Student: The target here is the ribonuclease P protein component from a Myxococcales bacterium, possibly just one domain of it. Its sequence is: MTETFPKAHRLRFRRQFLRVQRRGRRFDGQHMFLFVARDRAKGRRFGFTVSKKVGKAVTRNQVRRRLREVVRMHRSLFPMGFHYVIVARPKAAKTTFQLLKQDLLQIAQRVSS
The binder is an 89-residue minibinder, and the starting design reads: MERIFTYAGRTYRIVIYEDEDIIRDLREIMGLEEFREYFLNLTDEEAFEEAEEQIRDGVDDNFITFFPFYRDENGEVYIYIVTMERVEE
What kind of protein is the target?

Tutor: It is the protein partner of the RNA in ribonuclease P, the enzyme that trims the leader from precursor transfer RNAs. Keep one caution in mind throughout: the structures and outcomes we discuss all come from a computational model, and are plausible predictions that no experiment has checked.

Student: What does the binding site look like?

Tutor: Strongly basic, with greasy patches. Target Arg22 and Arg26 lie near one edge, Lys52 and Lys53 begin a helix, and Arg60, Arg64, Arg65, Arg68 and Arg72 line helical surface. Between them, strands expose Phe33, Phe35, Phe46, Phe48, Val85 and Val87. The starting binder answers with acidic side chains around a few hydrophobic and aromatic ones.

Student: Step 1 is p.Phe66Glu. Binder Phe66 sits on the third strand, packed against target Arg45, Phe46, Gly47, His83, Tyr84 and Val85. What happens when it becomes an acid?

Tutor: The substitution is predicted to be tolerated, with affinity about level, so the starting design remains the running best. Glu66 gives up much of the packing but gains a salt bridge with Arg45 and a hydrogen bond to His83, while the backbone pairing with Phe46 stays. Charge attraction probably offsets the lost hydrophobic contact.

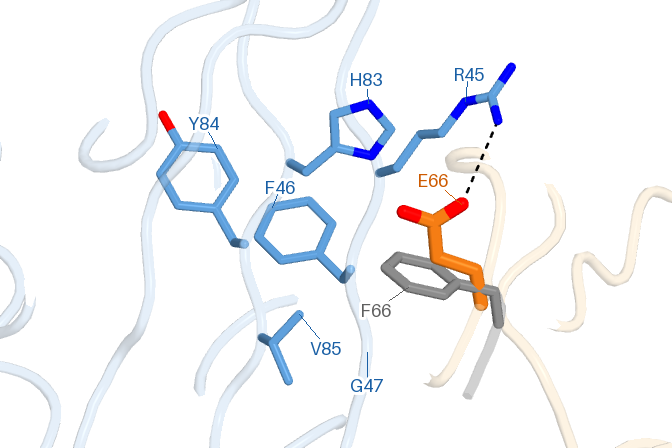
p.Phe66Glu, with the old side chain in gray, the new one in orange and target residues Arg45, Phe46, Gly47, His83, Tyr84 and Val85 in blue. The close-ups each come from a single predicted structure, whose polar contacts are dashed; a bond that most other predictions lack is treated as absent in the text.

Student: Step 2 is p.Asp19Gln/Pro68Asp. Asp19, in a loop, forms a salt bridge with target Arg45, and Pro68, on the third strand, packs on Val85.

Tutor: Predicted affinity falls, and the starting design stays in place. Gln19 makes only a marginal contact with target Phe13, and Asp68 finds no lasting partner. Losing a negative charge beside an arginine may contribute, but the pose also shifts and the two substitutions cannot be separated.

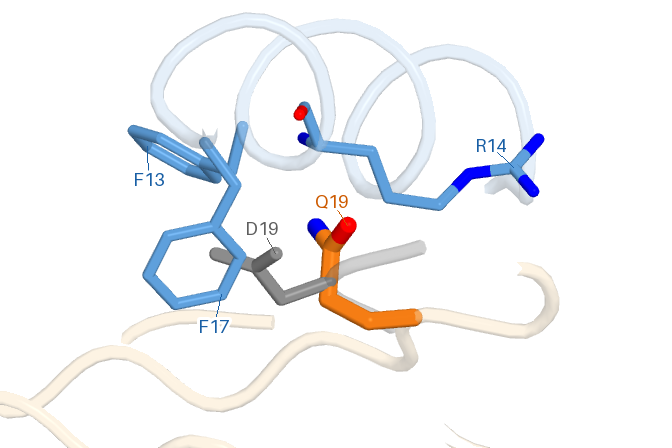
p.Asp19Gln, with the old binder laid onto the new pose, near target Phe13, Arg14 and Phe17.

Student: In step 3, p.Glu34Asp/Phe66Gln, Glu34 on the second helix starts with a salt bridge to target Arg26. Position 66 now gets a neutral polar side chain.

Tutor: Together they are expected to hurt, so nothing is carried forward. Asp34 keeps the bridge to Arg26. Gln66 keeps contact with Arg45 and His83, including a hydrogen bond to His83, but lacks the charge that Glu66 offers Arg45. That may matter, though this pair alone cannot say which substitution is responsible.

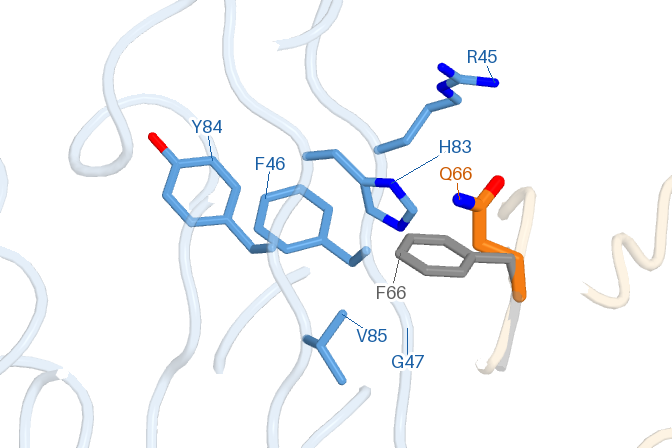
p.Phe66Gln beside target Arg45, Phe46, Gly47, His83, Tyr84 and Val85.

Student: Step 4 is p.Asp25Gln/Pro68Tyr. Asp25, on the first helix, bridges to target Arg22 and packs on Phe35 and Ala37; Pro68 still touches Val85.

Tutor: Predicted affinity is higher, and this pair becomes the running best. Gln25 packs on Arg22 and Ala37, and its side chain hydrogen-bonds to the backbone of Arg38. Tyr68 has no steady target contact. An uncharged polar side chain can suit a backbone partner, which may favor Gln25, but the pose moves and the pair is never split, so the credit stays shared.

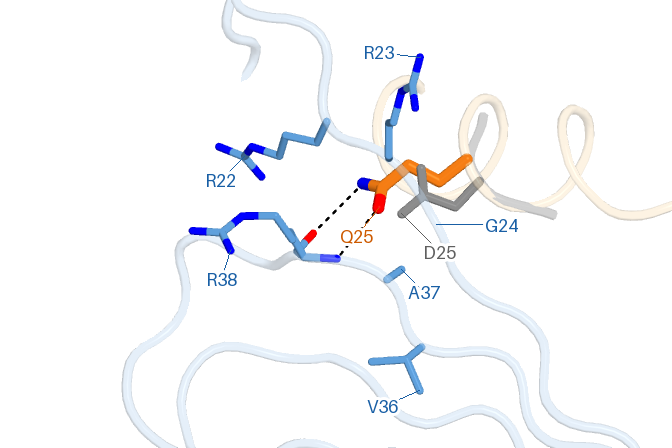
p.Asp25Gln, with the old binder laid onto the new pose, near target Arg22, Arg23, Gly24, Val36, Ala37 and Arg38.

Student: Step 5 builds on that design with p.Tyr38Phe. Tyr38, on the second helix, packs on target Phe33 and Val87, and the change removes only its hydroxyl.

Tutor: It is expected to hurt, so Tyr38 stays. Phe38 still packs on Phe33 and Val87, so the local contacts do not explain the drop. Elsewhere the pose shifts, and salt bridges from binder Asp21, Glu50 and Asp61 to target arginines disappear, which may be part of the cost.

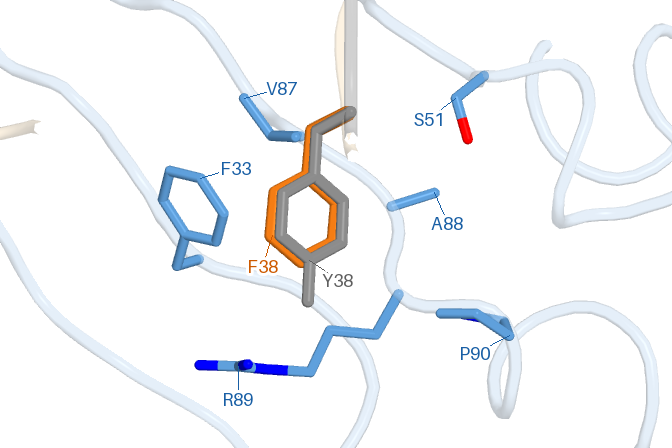
p.Tyr38Phe, with the old binder laid onto the new pose, near target Phe33, Ser51, Val87, Ala88, Arg89 and Pro90.

Student: Step 6 is p.Tyr17Met/Asp61Thr. Tyr17, on the second strand, has only a faint contact with target Arg45, whereas Asp61, in a loop, bridges to Arg68 and Arg72.

Tutor: Predicted affinity is lower, and the running best is unchanged. Neither Met17 nor Thr61 keeps a steady target contact. Swapping an acid for a neutral residue opposite two arginines is a likely weakness, but the substitutions come together, so that remains an inference.

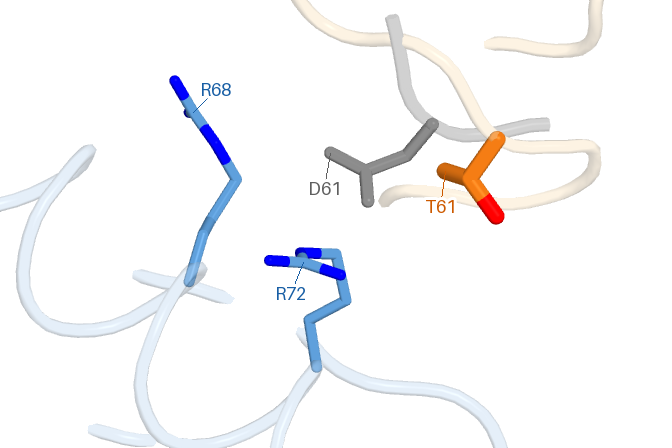
p.Asp61Thr beside target Arg68 and Arg72.

Student: Step 7 is p.Glu34Asp alone: the same charge on a shorter side chain, facing Arg26.

Tutor: Even alone, it is predicted to be damaging, and Glu34 is retained. The salt bridge with Arg26 survives, so the contact list does not account for the loss. Perhaps the shorter side chain meets the arginine less comfortably.

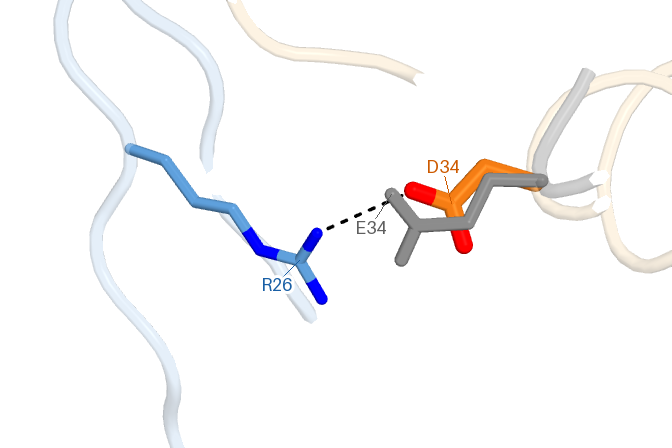
p.Glu34Asp, with the old binder laid onto the new pose, near target Arg26.

Student: For step 8, p.Glu37Leu, the starting residue is a second-helix acid that packs on and bridges to target Lys53. Does a neutral, greasy replacement cope?

Tutor: Predicted affinity barely moves, so the running best keeps Glu37. Leu37 loses the salt bridge but still packs on Lys53, and its backbone hydrogen-bonds to Ser51. Those contacts may make up for the missing charge.

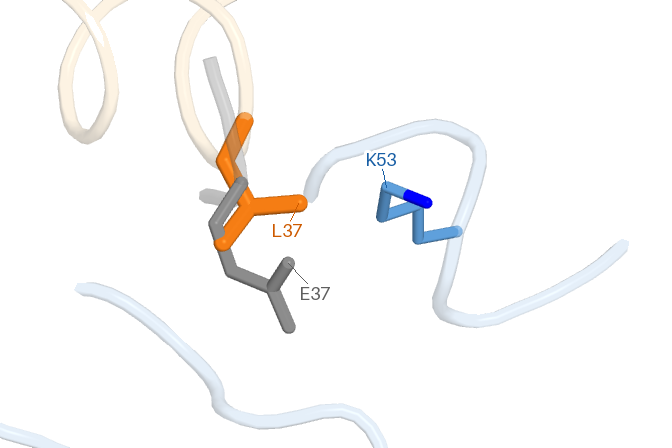
p.Glu37Leu beside target Lys53.

Student: Step 9, p.Glu34Ile, returns to the residue facing Arg26 and replaces its charge with a branched hydrophobic side chain.

Tutor: This one is predicted to be tolerated, with no real change in affinity, and Glu34 stays. Ile34 drops the Arg26 bridge but packs on Phe33 and Phe35. Greasy contact with those phenylalanines plausibly replaces the charge pairing, something the short, charged Asp34 does not offer.

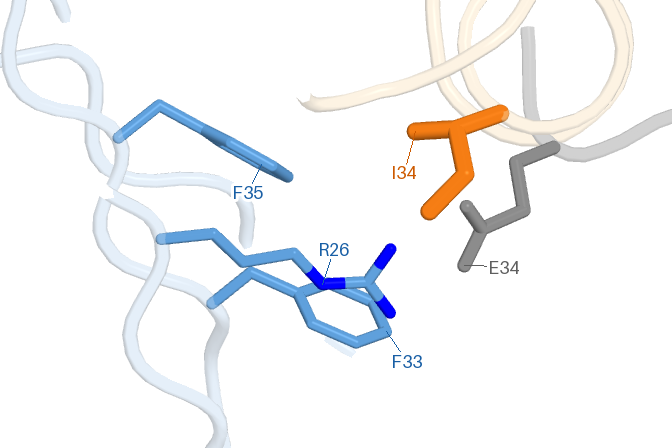
p.Glu34Ile beside target Arg26, Phe33 and Phe35.

Student: Step 10 is p.Asp21Leu. Asp21, on the first helix, packs on and bridges to target Arg22.

Tutor: Predicted affinity falls steeply, and Asp21 is kept. Leu21 hardly contacts Arg22, and the pose shifts. Leucine cannot offer a negative charge to this basic edge, a likely part of the problem. It may not be the whole story, since the Asp21 bridge also disappears in step 9 at no predicted cost.

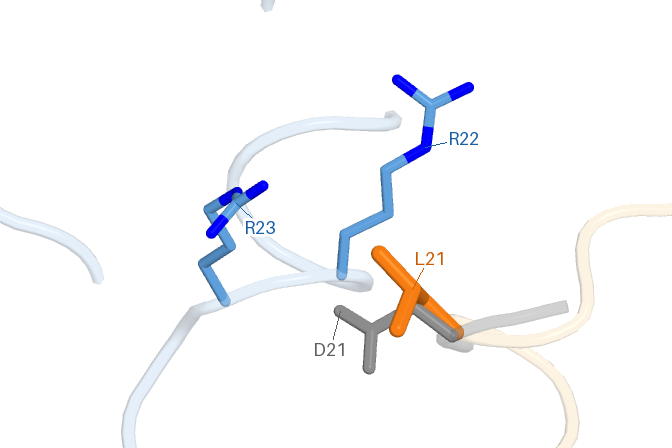
p.Asp21Leu, with the old binder laid onto the new pose, near target Arg22 and Arg23.

Student: Step 11 is p.Ile29Phe/Asp61Trp. Ile29, on the first helix, packs on target Gly24, Arg25, Arg26 and Phe35; Asp61 still bridges to Arg68 and Arg72.

Tutor: The pair is expected to hurt, leaving the running best as it was. Phe29 retains packing on Gly24 and Phe35 but not on the two arginines, and Trp61 has no steady contact. Loss of the acid at position 61 may again weaken the arginine side, yet the pose shifts and the effects cannot be divided.

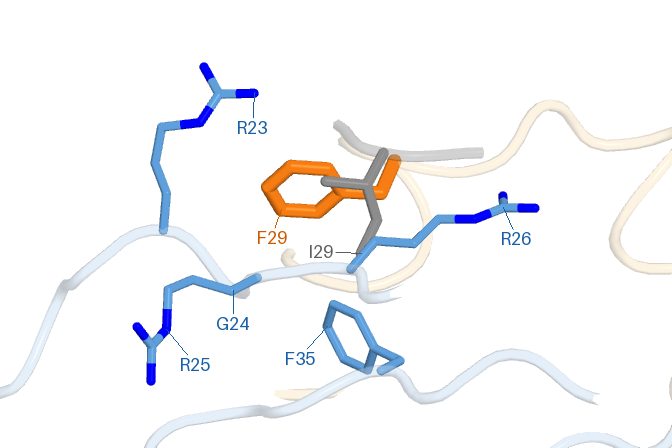
p.Ile29Phe beside target Arg23, Gly24, Arg25, Arg26 and Phe35.

Student: Step 12 is p.Tyr38Asp/Glu50Ile. Tyr38 packs on Phe33 and Val87, and Glu50, on the third helix, bridges to target Arg60 and Arg64.

Tutor: Predicted affinity drops, and neither substitution is adopted. Asp38 leaves the hydrophobic pair and hydrogen-bonds to Ser51 instead, while Ile50 has no steady target contact. Losing both aromatic packing and an acid near arginines is a reasonable explanation, though the shares are unknown.

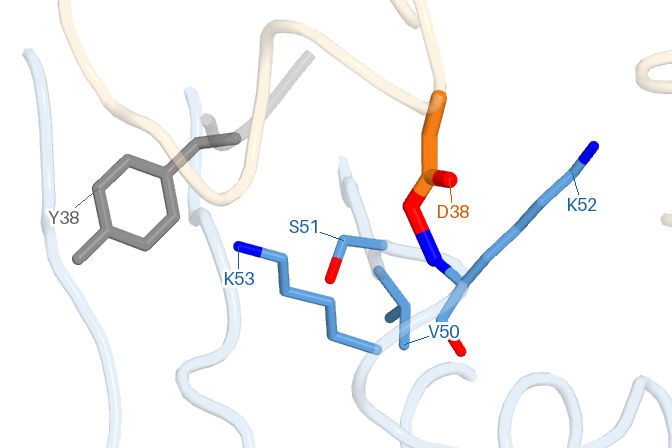
p.Tyr38Asp, with the old binder laid onto the new pose, near target Val50, Ser51, Lys52 and Lys53.

Student: Step 13 is p.Met30Phe. Met30, in a loop, packs on target Phe33 and Phe35, so this puts an aromatic ring among aromatic neighbors.

Tutor: It is predicted to be damaging, and Met30 remains. Phe30 packs on the same two phenylalanines, so its own contacts do not explain the result. Salt bridges from Asp21 to Arg22 and from Glu50 to Arg60 are lost elsewhere; the rigid ring may simply fit less well than flexible methionine.

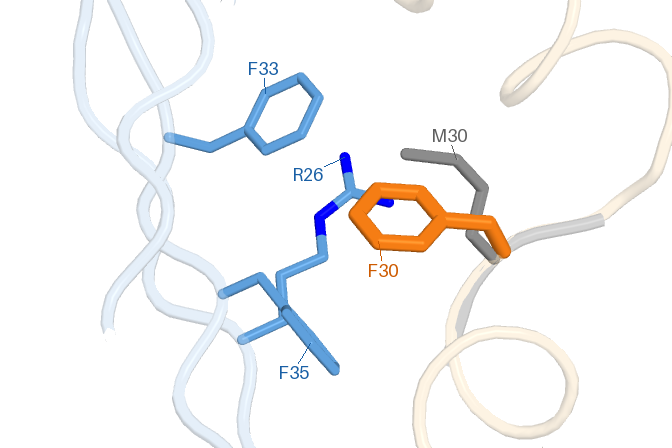
p.Met30Phe beside target Arg26, Phe33 and Phe35.

Student: In step 14, p.Leu40Asp, a loop leucine packed on target Ser51 and Lys52 becomes an acid.

Tutor: Predicted affinity rises, and Asp40 joins Gln25 and Tyr68 in the running best. Asp40 still packs on Ser51 and Lys52, and its side chain adds hydrogen bonds to Ser51 and to the backbone of Lys52. A charged, polar side chain probably suits this polar, basic spot better than leucine. The gain comes even though Glu37 loses its bridge to Lys53.

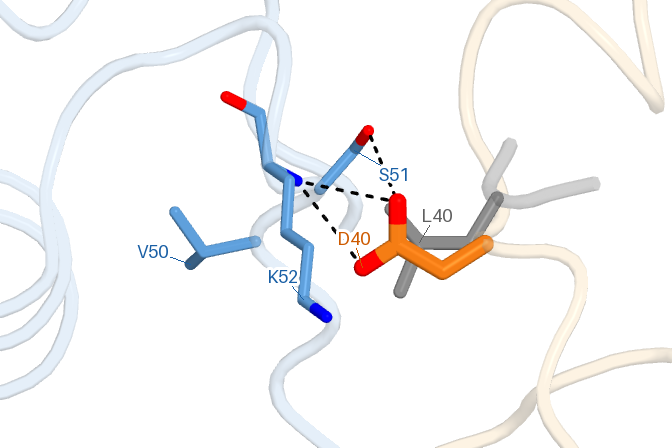
p.Leu40Asp beside target Val50, Ser51 and Lys52.

Student: Step 15 is p.Tyr38Pro/Asp40Leu. Tyr38 now packs on Phe33, Val87 and Arg89 and hydrogen-bonds to Arg89, while position 40 goes back to leucine.

Tutor: The combination is predicted to be severely damaging, so both residues stay. Pro38 has no steady target contact, and Leu40 packs on Thr49 and Ser51 without the hydrogen bonds of Asp40. Proline also tends to disrupt helices. The pose shifts, and the shares of the loss cannot be measured from this pair.

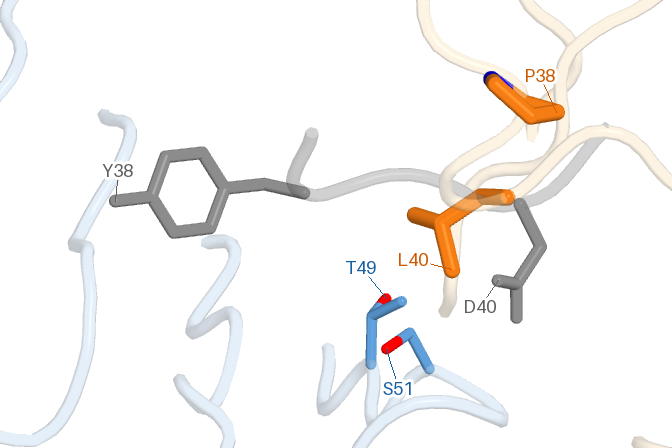
p.Tyr38Pro/Asp40Leu, with the old binder laid onto the new pose, near target Thr49 and Ser51.

Student: Step 16 tries p.Tyr38Phe again, now with Asp40 present.

Tutor: This time predicted affinity is practically the same, and the running best keeps Tyr38. Phe38 holds the packing on Phe33, Val87 and Arg89 but loses the hydrogen bond to Arg89. The aromatic ring seems to matter more than that bond here, although step 5 shows the same substitution faring worse in the earlier design.

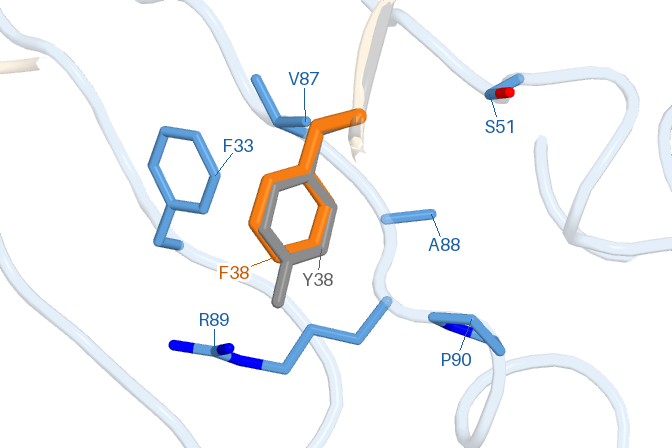
p.Tyr38Phe beside target Phe33, Ser51, Val87, Ala88, Arg89 and Pro90.

Student: So which design finishes best?

Tutor: The one carrying p.Asp25Gln/Leu40Asp/Pro68Tyr. Its predicted affinity is far higher than the starting design's, and the model is confident about the interface. Its sequence is: MERIFTYAGRTYRIVIYEDEDIIRQLREIMGLEEFREYFDNLTDEEAFEEAEEQIRDGVDDNFITFFYFYRDENGEVYIYIVTMERVEE

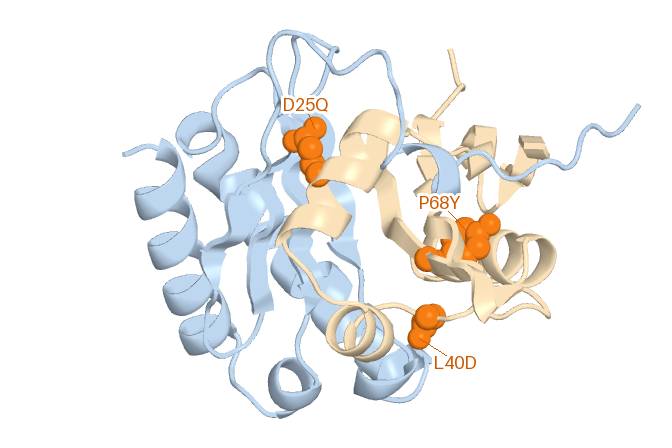
The whole final complex, with the target pale blue, the binder pale orange and the side chains that differ from the start shown as orange spheres.

Student: What, then, does this target want from a binder?

Tutor: The predictions favor acids placed against its basic surface, but position by position. Asp21 near Arg22 is the clearest case, since leucine there is sharply worse. Asp40 beats leucine beside Ser51 and Lys52. Asp61, facing Arg68 and Arg72, looks worth keeping, as do Asp19 and Glu50, though each was replaced only alongside another residue.

Student: And the greasy patches?

Tutor: They favor an aromatic side chain at 38, over Phe33 and Val87: tyrosine is the safer choice, phenylalanine ranges from neutral to worse, and aspartate and proline appear only in losing pairs. Met30 is preferred to phenylalanine, and Ile29 probably is too. Position 34 accepts glutamate or isoleucine but not the shorter aspartate.

Student: Where is there freedom, and what should a designer avoid?

Tutor: Leu37 and Glu66 are both tolerated, so not every charge or greasy contact is essential. Gln25 with Tyr68 is favored as a pair, with the contacts pointing to Gln25. The predictions advise against stripping the acid from position 21, putting leucine at 40, or assuming that a preserved contact means preserved affinity: Asp34 and Phe30 both keep theirs and still lose ground.